Scientist: The target is a B3 domain-containing protein from Senna tora, possibly just one domain of it: MGEANAGRTEPLLLPWEMKRKIQDEMGGFEIKLLLEKQLFPTDLCSKHNRFSIPINKISKEFLREEEKKVLETRSGDGNKLGGIRVKIVDPCLREYDSLLEKWAITSPIYNLTHQWISVVQDNQFQCDDAVQLWSFRVPHDELCFALVVPLRSSDPSDCI

The starting design is a 63-residue minibinder: NRVFTPEERAQIKEEIKHGVQYKYLESMQNAGIKVTVKLFDEAEELFDRQAEENLQEYIREHQ

Computed backbone of the complex, before any changes:
């Protein structure tokens, strides 16, 4: 077989504790692996406080049409419309409230722009760490994300 | 005859600057060059200058 079954259909890629958190505690559904990336300096810098999601590296559709419209809206009246409130679940199952934005003037990139530096600090992320970004939905069809570190086993004494 | 508020200008510039930074990082990654936070921070003035130039062009195009 040799196929990378690990990315989409196998529970081993999504740690079982994360799967239980998403499905049993949060009522999550439509769980999708969106991308794996190495963290950039901009993802780690407190001055930027954002996680960049290059659109050209996302292989799956994860947004509803109405959400895409919200992300395309750019109000000139000092209104911060154009963001979608989301939750992020980190590798230790902590929840954060964040904002998904689309930044497209130069290059189309999604960004998570709230509480991201707390996620970095709480998980001690460093440059070149690889993370996986998963999306899922909770009732009432609200978008959430989960972060997984594929090369690190969960150590309960360090996280939970 | 569009007038951009200070908040709008700041947000547009931040989006432009992010794109400038991303292109820099992508080009360095493609060249096999590691960019540390220190090296990236040393380029901040260049990123800001390019973003300001692009902001002014954006404003002119949108009046």
């Amino acid at each position: 077989m040799g196929e990378a079954n690990a990315g989409r259909t196998e529970p081993l890629l999504l740690p079982w504790e994360m799967k239980r958190k998403i499905q049993d505690e949060m009522g999550g559904f439509e769980i999708k692996l969106l991308l794996e990336k190495q963290l950039f300096p901009t993802d780690l810098c407190s001055k930027h406080n954002r996680f960049s999601i290059p659109i050209n590296k996302i292989s799956k559709e994860f947004l509803r049409e109405e959400e895409k419209k919200v992300l395309e809206t750019r109000s000139g009246d000092g209104n911060k419309l154009g963001g979608i409130r989301v939750k992020i679940v980190d590798p230790c199952l902590r929840e954060y409230d964040s904002l998904l934005e689309k930044w497209a003037i130069t290059s189309p990139i999604y960004n998570l722009t709230h509480q991201w530096i707390s996620v970095v600090q709480d998980n001690q992320f460093q440059c070149d760490d690889a993370v996986q970004l998963w999306s899922f939905r909770v009732p009432h069809d609200e978008l959430c994300f989960a972060l997984v570190v594929p090369l690190r086993s969960s150590d309960p004494s360090d996280c939970i | 005859n569009r007038v951009f508020t200070p908040e709008e200008r700041a947000q547009i510039k931040e989006e432009i600057k992010h794109g400038v930074q991303y292109k820099y990082l992508e080009s360095m990654q493609n060249a096999g060059i590691k960019v540390t936070v220190k090296l990236f921070d040393e380029a901040e003035e260049l990123f800001d200058r390019q973003a300001e130039e692009n902001l002014q062009e954006y404003i002119r195009e949108h009046q």

What is the site like?

Colleague: The target offers nonpolar side chains such as F40, P41, W103 and I105, along with the basic K47, R50, K57 and R74. All structures and binding outcomes here are computed, not measured.

Scientist: The first trial makes E15M in the binder's first helix and F40Y in its second. Will the target be bound less tightly?

Colleague: Yes, less tightly, by prediction. Neither design has a reliable placement on the target, so contacts can't explain it. The start remains the parent sequence, the best so far, on which each trial builds.

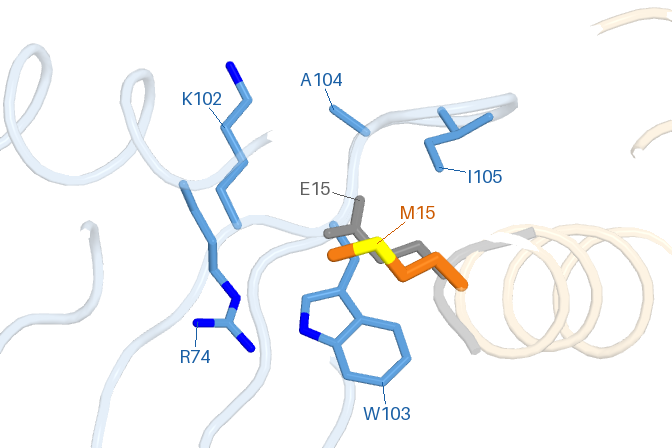
E15M near target R74, W103 and I105, with the old side chain gray, the new one orange and target residues blue. Each close-up shows one of several predicted models, with close polar atoms joined by dashes; the text counts only contacts that most of the models share.

Scientist: Describe the predicted consequence of H18N with F40Y.

Colleague: Improvement. A definite pose appears. Binder N18 rests against target R50 and W103 and hydrogen-bonds to N111, while binder Y40 lies on target P41 and T42 and hydrogen-bonds to H48. Both new side chains offer polar groups suited to such bonds, though neither mutation is tested alone. Both enter the parent sequence.

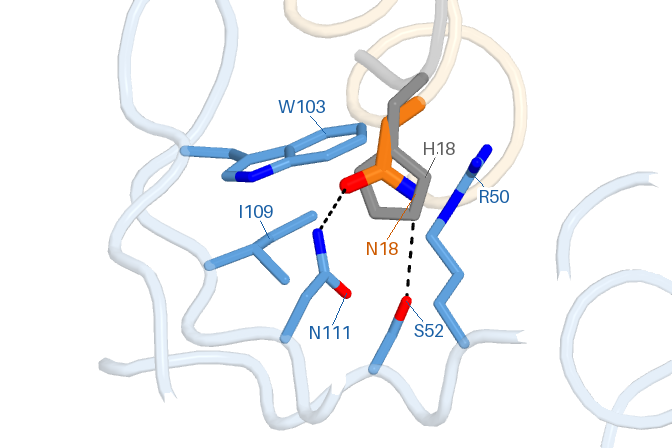
H18N among target R50, W103 and N111.

Scientist: Does E8R with K23R, both in the first helix, outperform the parent sequence?

Colleague: No, it is predicted to underperform, and its pose is uncertain. In the parent, binder E8 touches target G78 and hydrogen-bonds to N79, and binder K23 leans on T106. The longer arginines may fit these loops poorly. The parent sequence stays.

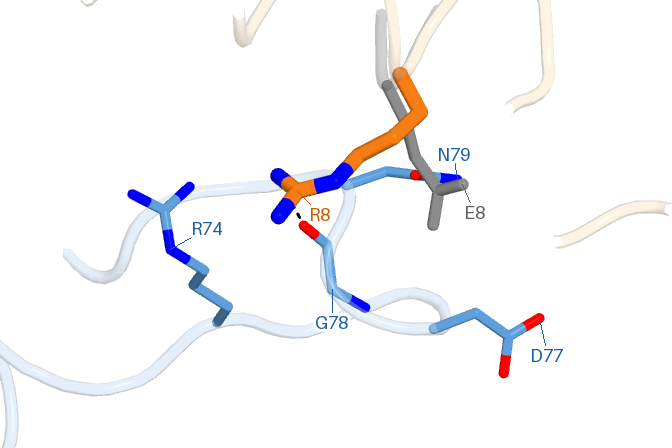
E8R beside target D77, G78 and N79.

Scientist: Say whether I12V with E15D raises binding.

Colleague: It doesn't; it lowers predicted binding sharply, leaving no dependable pose. Binder I12 sits on target I105, and binder E15 forms a salt bridge with R74 while lying across L81, W103 and I105. Each mutation removes a carbon, perhaps loosening the fit around I105.

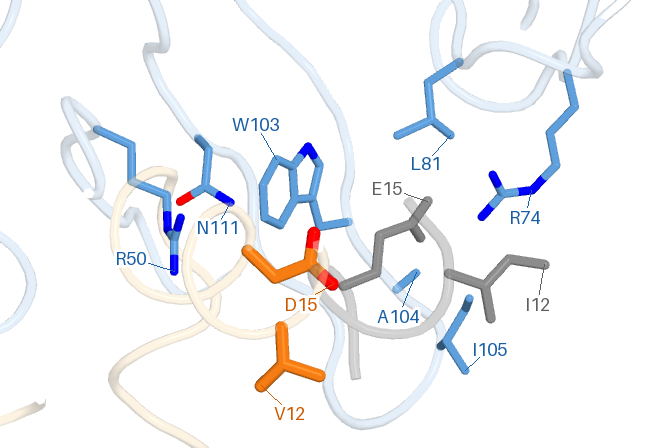
I12V and E15D overlaid on the parent pose, near target R74, W103 and I105.

Scientist: What verdict would you give I12N with N18F?

Colleague: Unfavourable; modelled binding goes far down and the placement becomes unclear. Asparagine puts a polar group where binder I12 meets the greasy target I105, and phenylalanine cannot make binder N18's hydrogen bond to N111. Either could be responsible.

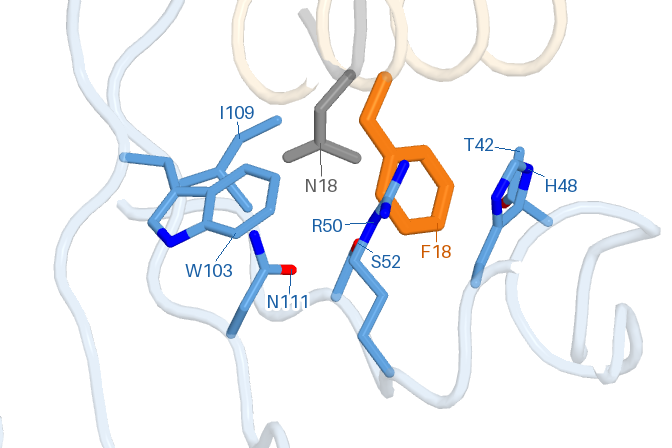
N18F overlaid on the parent pose, near target R50, W103 and N111.

Scientist: What is the expected outcome of E15L with I16H?

Colleague: Probably much diminished binding, with no settled pose. Leucine can't pair with target R74 as binder E15 does. Binder I16 contacts target I105 and has a backbone hydrogen bond to T106, and the more polar histidine may suit that spot less well.

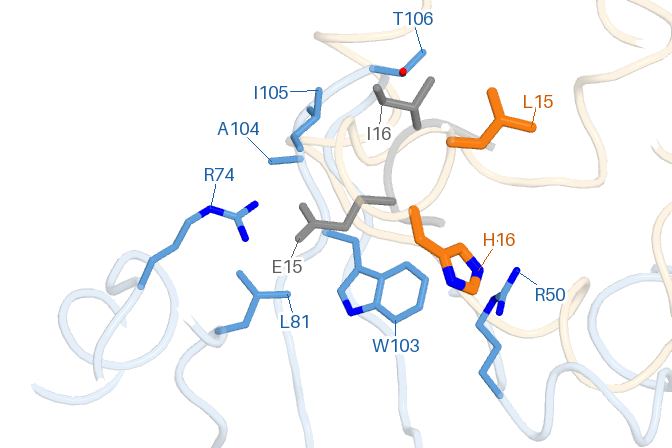
E15L and I16H overlaid on the parent pose, near target R74, I105 and T106.

Scientist: Will the target be bound less tightly after Q11W and Q21H in the first helix?

Colleague: Yes, far less tightly, in a prediction with no clear pose. Binder Q11 only grazes target R74, L81 and W103, but tryptophan may crowd them. Binder Q21 rests on T42 and hydrogen-bonds to R50, a reach histidine may lack.

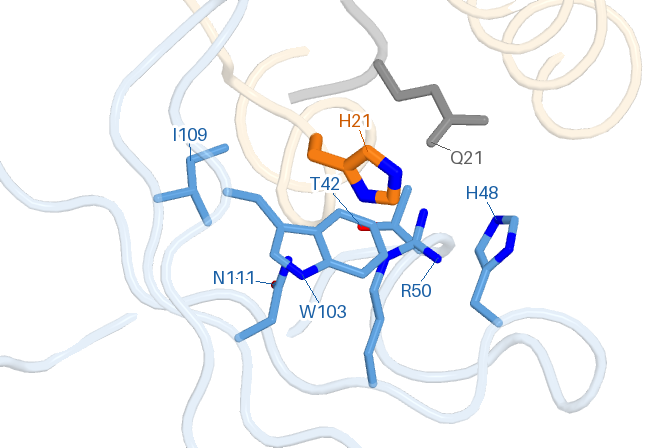
Q21H overlaid on the parent pose, near target T42, H48 and R50.

Scientist: A verdict on the predicted effect of E15F with V20E?

Colleague: Decline. It is steep, and the pose is unresolved. A bulky ring replaces the binder's partner for target R74, and a charge replaces binder V20, which just brushes T106. Their effects can't be separated.

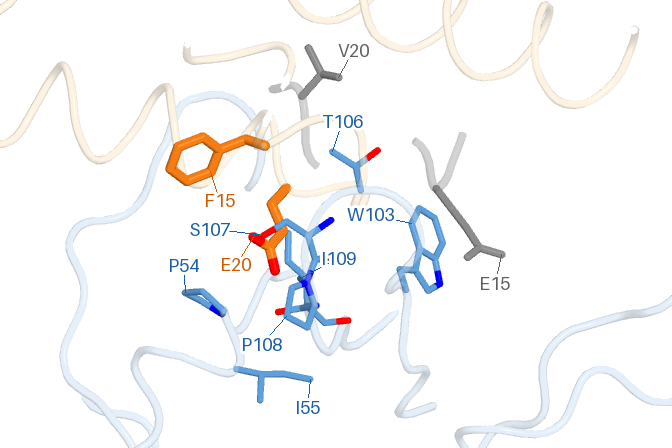
E15F and V20E overlaid on the parent pose, near target W103, T106 and I109.

Scientist: Does N18D with E26K outperform the parent sequence?

Colleague: No, it underperforms badly in the model, with no trustworthy pose. Aspartate keeps binder N18's shape but can't donate a hydrogen bond, which may matter at target N111. Binder E26, further along that helix, pairs with target K57, which lysine would likely repel.

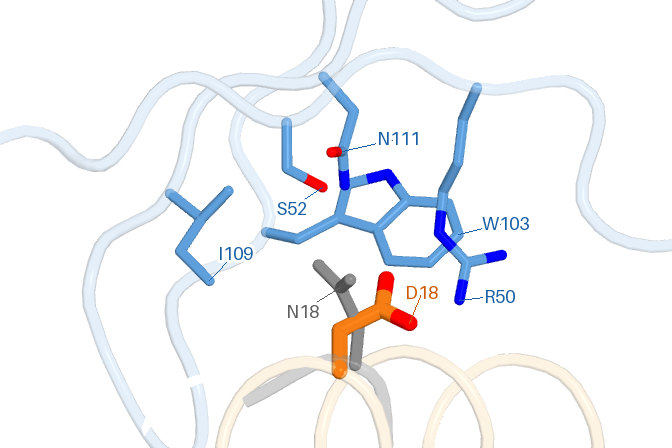
N18D overlaid on the parent pose, near target R50, S52 and N111.

Scientist: Say whether E8K with E15D raises binding.

Colleague: It doesn't; predicted binding falls heavily and the pose turns doubtful. Lysine may disturb binder E8's hydrogen bond to target N79, and aspartate may stop short of R74. The parent sequence is still the start plus H18N and F40Y.

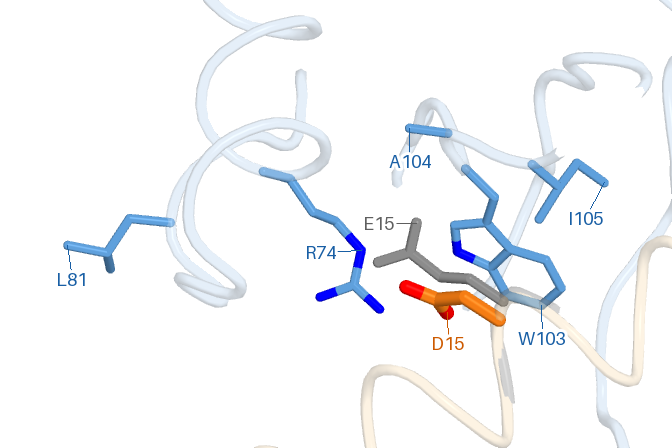
E15D near target R74, L81 and W103.

Scientist: Your verdict on E15N with L25I?

Colleague: Unfavourable; computed binding drops a long way, without a firm pose. Asparagine removes the charge facing target R74. Binder L25, in the first helix, covers target F40, P41 and T42, and isoleucine, which branches nearer the backbone, may cover them less well.

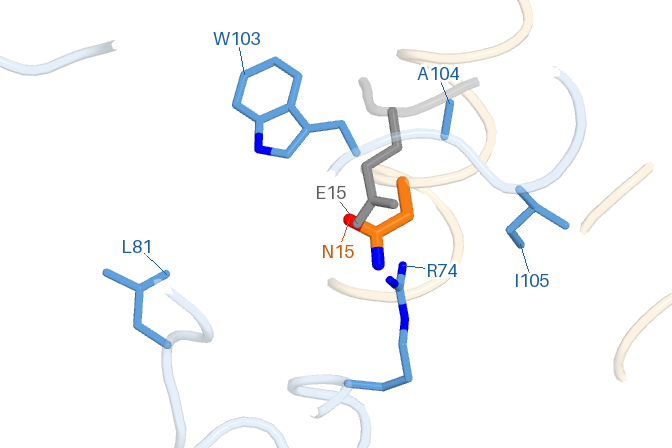
E15N near target R74, W103 and I105.

Scientist: What is the expected outcome of I12V with N18E?

Colleague: Probably diminished binding, with the placement in doubt. Valine offers target I105 less surface, and glutamate may be too long for binder N18's place among R50, W103 and N111. I12V now appears in two declines, but never alone.

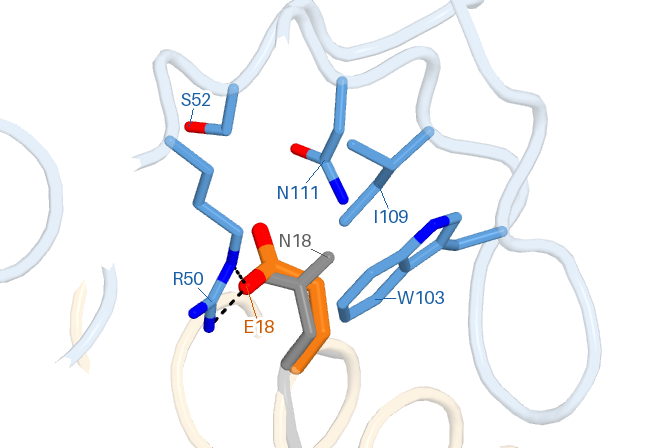
N18E among target R50, W103 and N111.

Scientist: Will the target be bound less tightly after E26K and Y58F?

Colleague: Yes, much less tightly, by prediction, and no pose is convincing. Binder Y58, in the second helix, touches target I105, and phenylalanine keeps its ring. That makes the charge reversal opposite target K57 the likelier cause, though this is an inference.

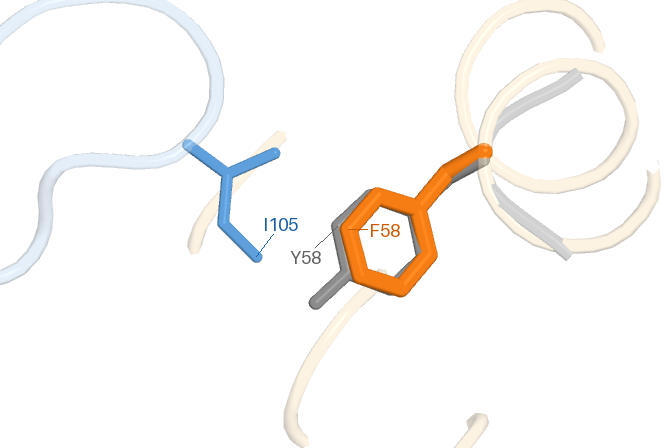
Y58F overlaid on the parent pose, beside target I105.

Scientist: Describe the modelled consequence of E14Q with E15W.

Colleague: Decline. It is a large one, with an uncertain pose. These neighbouring binder glutamates form salt bridges with target R50 and R74, respectively, and both lie against W103. The variant gives up both charges and adds considerable bulk.

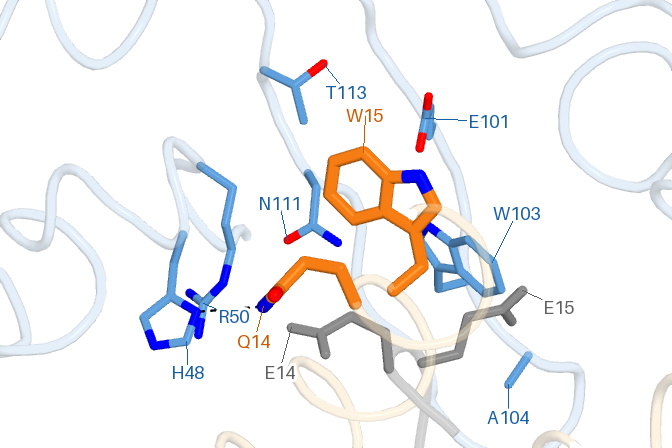
E14Q and E15W near target R50, W103 and N111.

Scientist: Does R2D with E15A outperform the parent sequence?

Colleague: No, it is predicted to fall far short, with no reliable placement. Binder R2, in the opening loop, hardly meets target N79. Alanine removes most of the side chain spanning target R74, L81, W103 and I105, plausibly the greater loss.

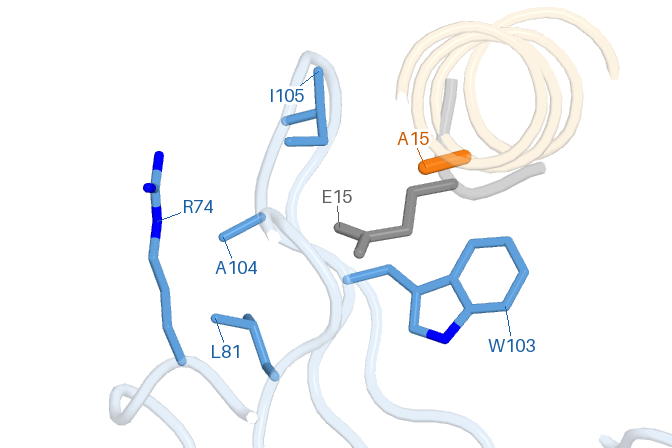
E15A near target R74, L81 and W103.

Scientist: Say whether Q21E with V35P raises binding.

Colleague: It does, in the prediction. Binder E21 keeps the T42 contact, turns the hydrogen bond with target R50 into a salt bridge, and hydrogen-bonds to H48. In the loop between the binder's helices, V35 only skims target P41, whereas P35 settles on F40. Binder E14 also gains packing against R50. Charge pairing and a stiffer loop may both help, and both mutations carry forward.

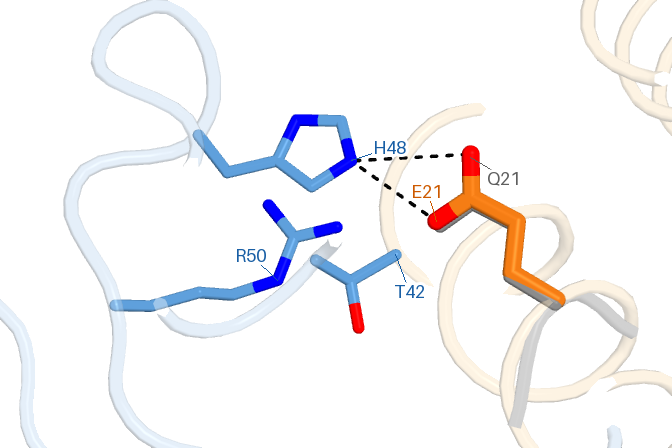
Q21E beside target T42, H48 and R50.

Scientist: What verdict would you give L25F with V37F?

Colleague: Favourable; predicted binding goes up. In the current parent, binder L25 touches target F40 and T42, and F25 adds P41. In the second helix, binder V37 scarcely reaches P41 and C127, while F37 presses against both and L44. Binder E14 loses its packing on R50, but the rings seem to fill this largely nonpolar patch better. Both join the parent sequence.

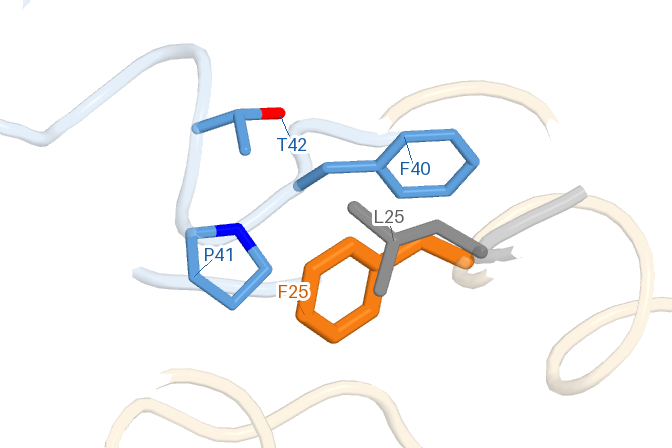
L25F against target F40, P41 and T42.

Scientist: What is the expected outcome of Y22N with F25Y in the first helix?

Colleague: Probably greatly diminished binding. Binder Y22 lies on target F40, P54 and I109; N22 loses P54 and gains a hydrogen bond to S52. Binder Y25 keeps F25's partners. Elsewhere, binder P35 leaves target F40, Q29 switches its hydrogen bond from Q38 to D128, and I16 trades its backbone bond to T106 for packing. Losing the ring at 22 may explain the drop, though the new hydroxyl at 25 could contribute. Neither is kept.

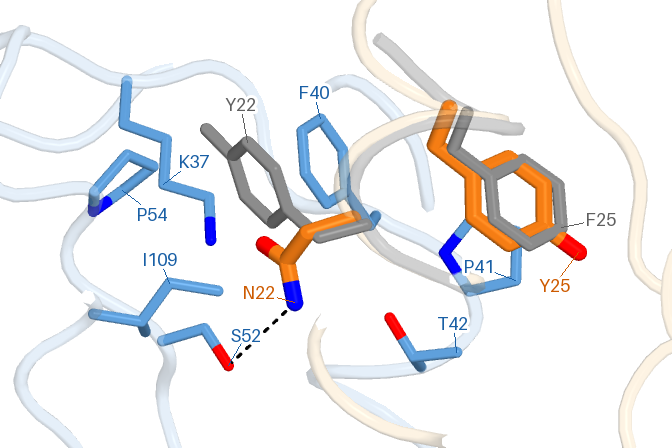
Y22N and F25Y near target F40, P41, S52 and P54.

Scientist: Will the target be bound less tightly after E15D and E44F?

Colleague: No, about equally tightly, by prediction. Binder D15 loses target R74 and L81 but keeps W103 and I105 and hydrogen-bonds to the backbone of A104 and I105. In the second helix, binder E44's salt bridge to K47 goes, and F44 finds no lasting partner. Binder E14 regains packing on R50, and N18's hydrogen bond moves from N111 to R50. So both lost salt bridges look dispensable here, perhaps through compensation. The earlier E15D declines may reflect the accompanying mutations or the earlier parent. The parent sequence stays.

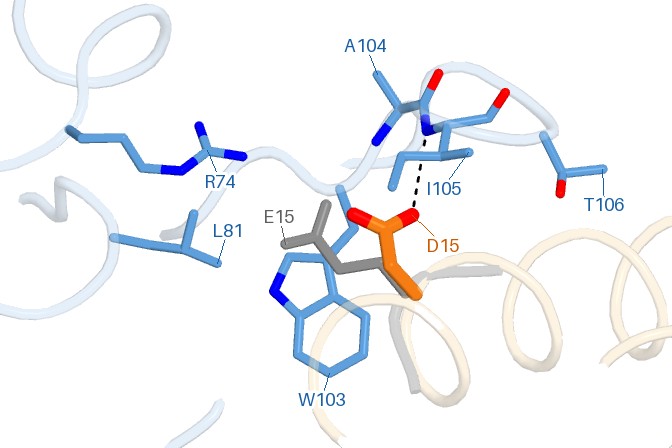
E15D near target R74, W103, A104 and I105.

Scientist: Which design is best overall?

Colleague: The one carrying H18N, Q21E, L25F, V35P, V37F and F40Y. It has a confident modelled interface and is predicted to bind far better than the start: NRVFTPEERAQIKEEIKNGVEYKYFESMQNAGIKPTFKLYDEAEELFDRQAEENLQEYIREHQ

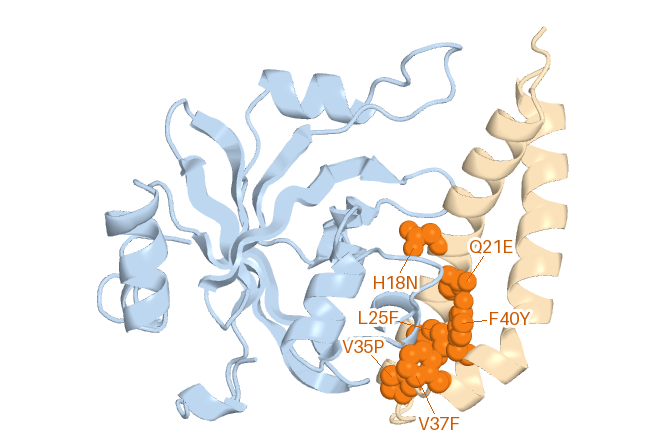
The final complex, with the target pale blue, the binder pale orange and side chains differing from the start as orange spheres.

Scientist: What does this target want from a binder?

Colleague: The predictions favour rings at binder positions 22, 25, 37 and 40, with proline at 35, covering the patch around target F40 and P41. Around target I105, they favour keeping isoleucines at binder 12 and 16. Binder 18 seems to want a small neutral amide beside target N111. Glutamates at binder 14 and 21 suit target R50, and one at 26 suits K57. Binder 15 favours an acid, with glutamate reaching target R74 and aspartate tolerated in one setting.

They argue against positive charges at binder 8 or 26, uncharged replacements at 15, bulk or charge at 18, and shrinking 12 or 22. Since mutations come in pairs, each single-position preference remains an inference.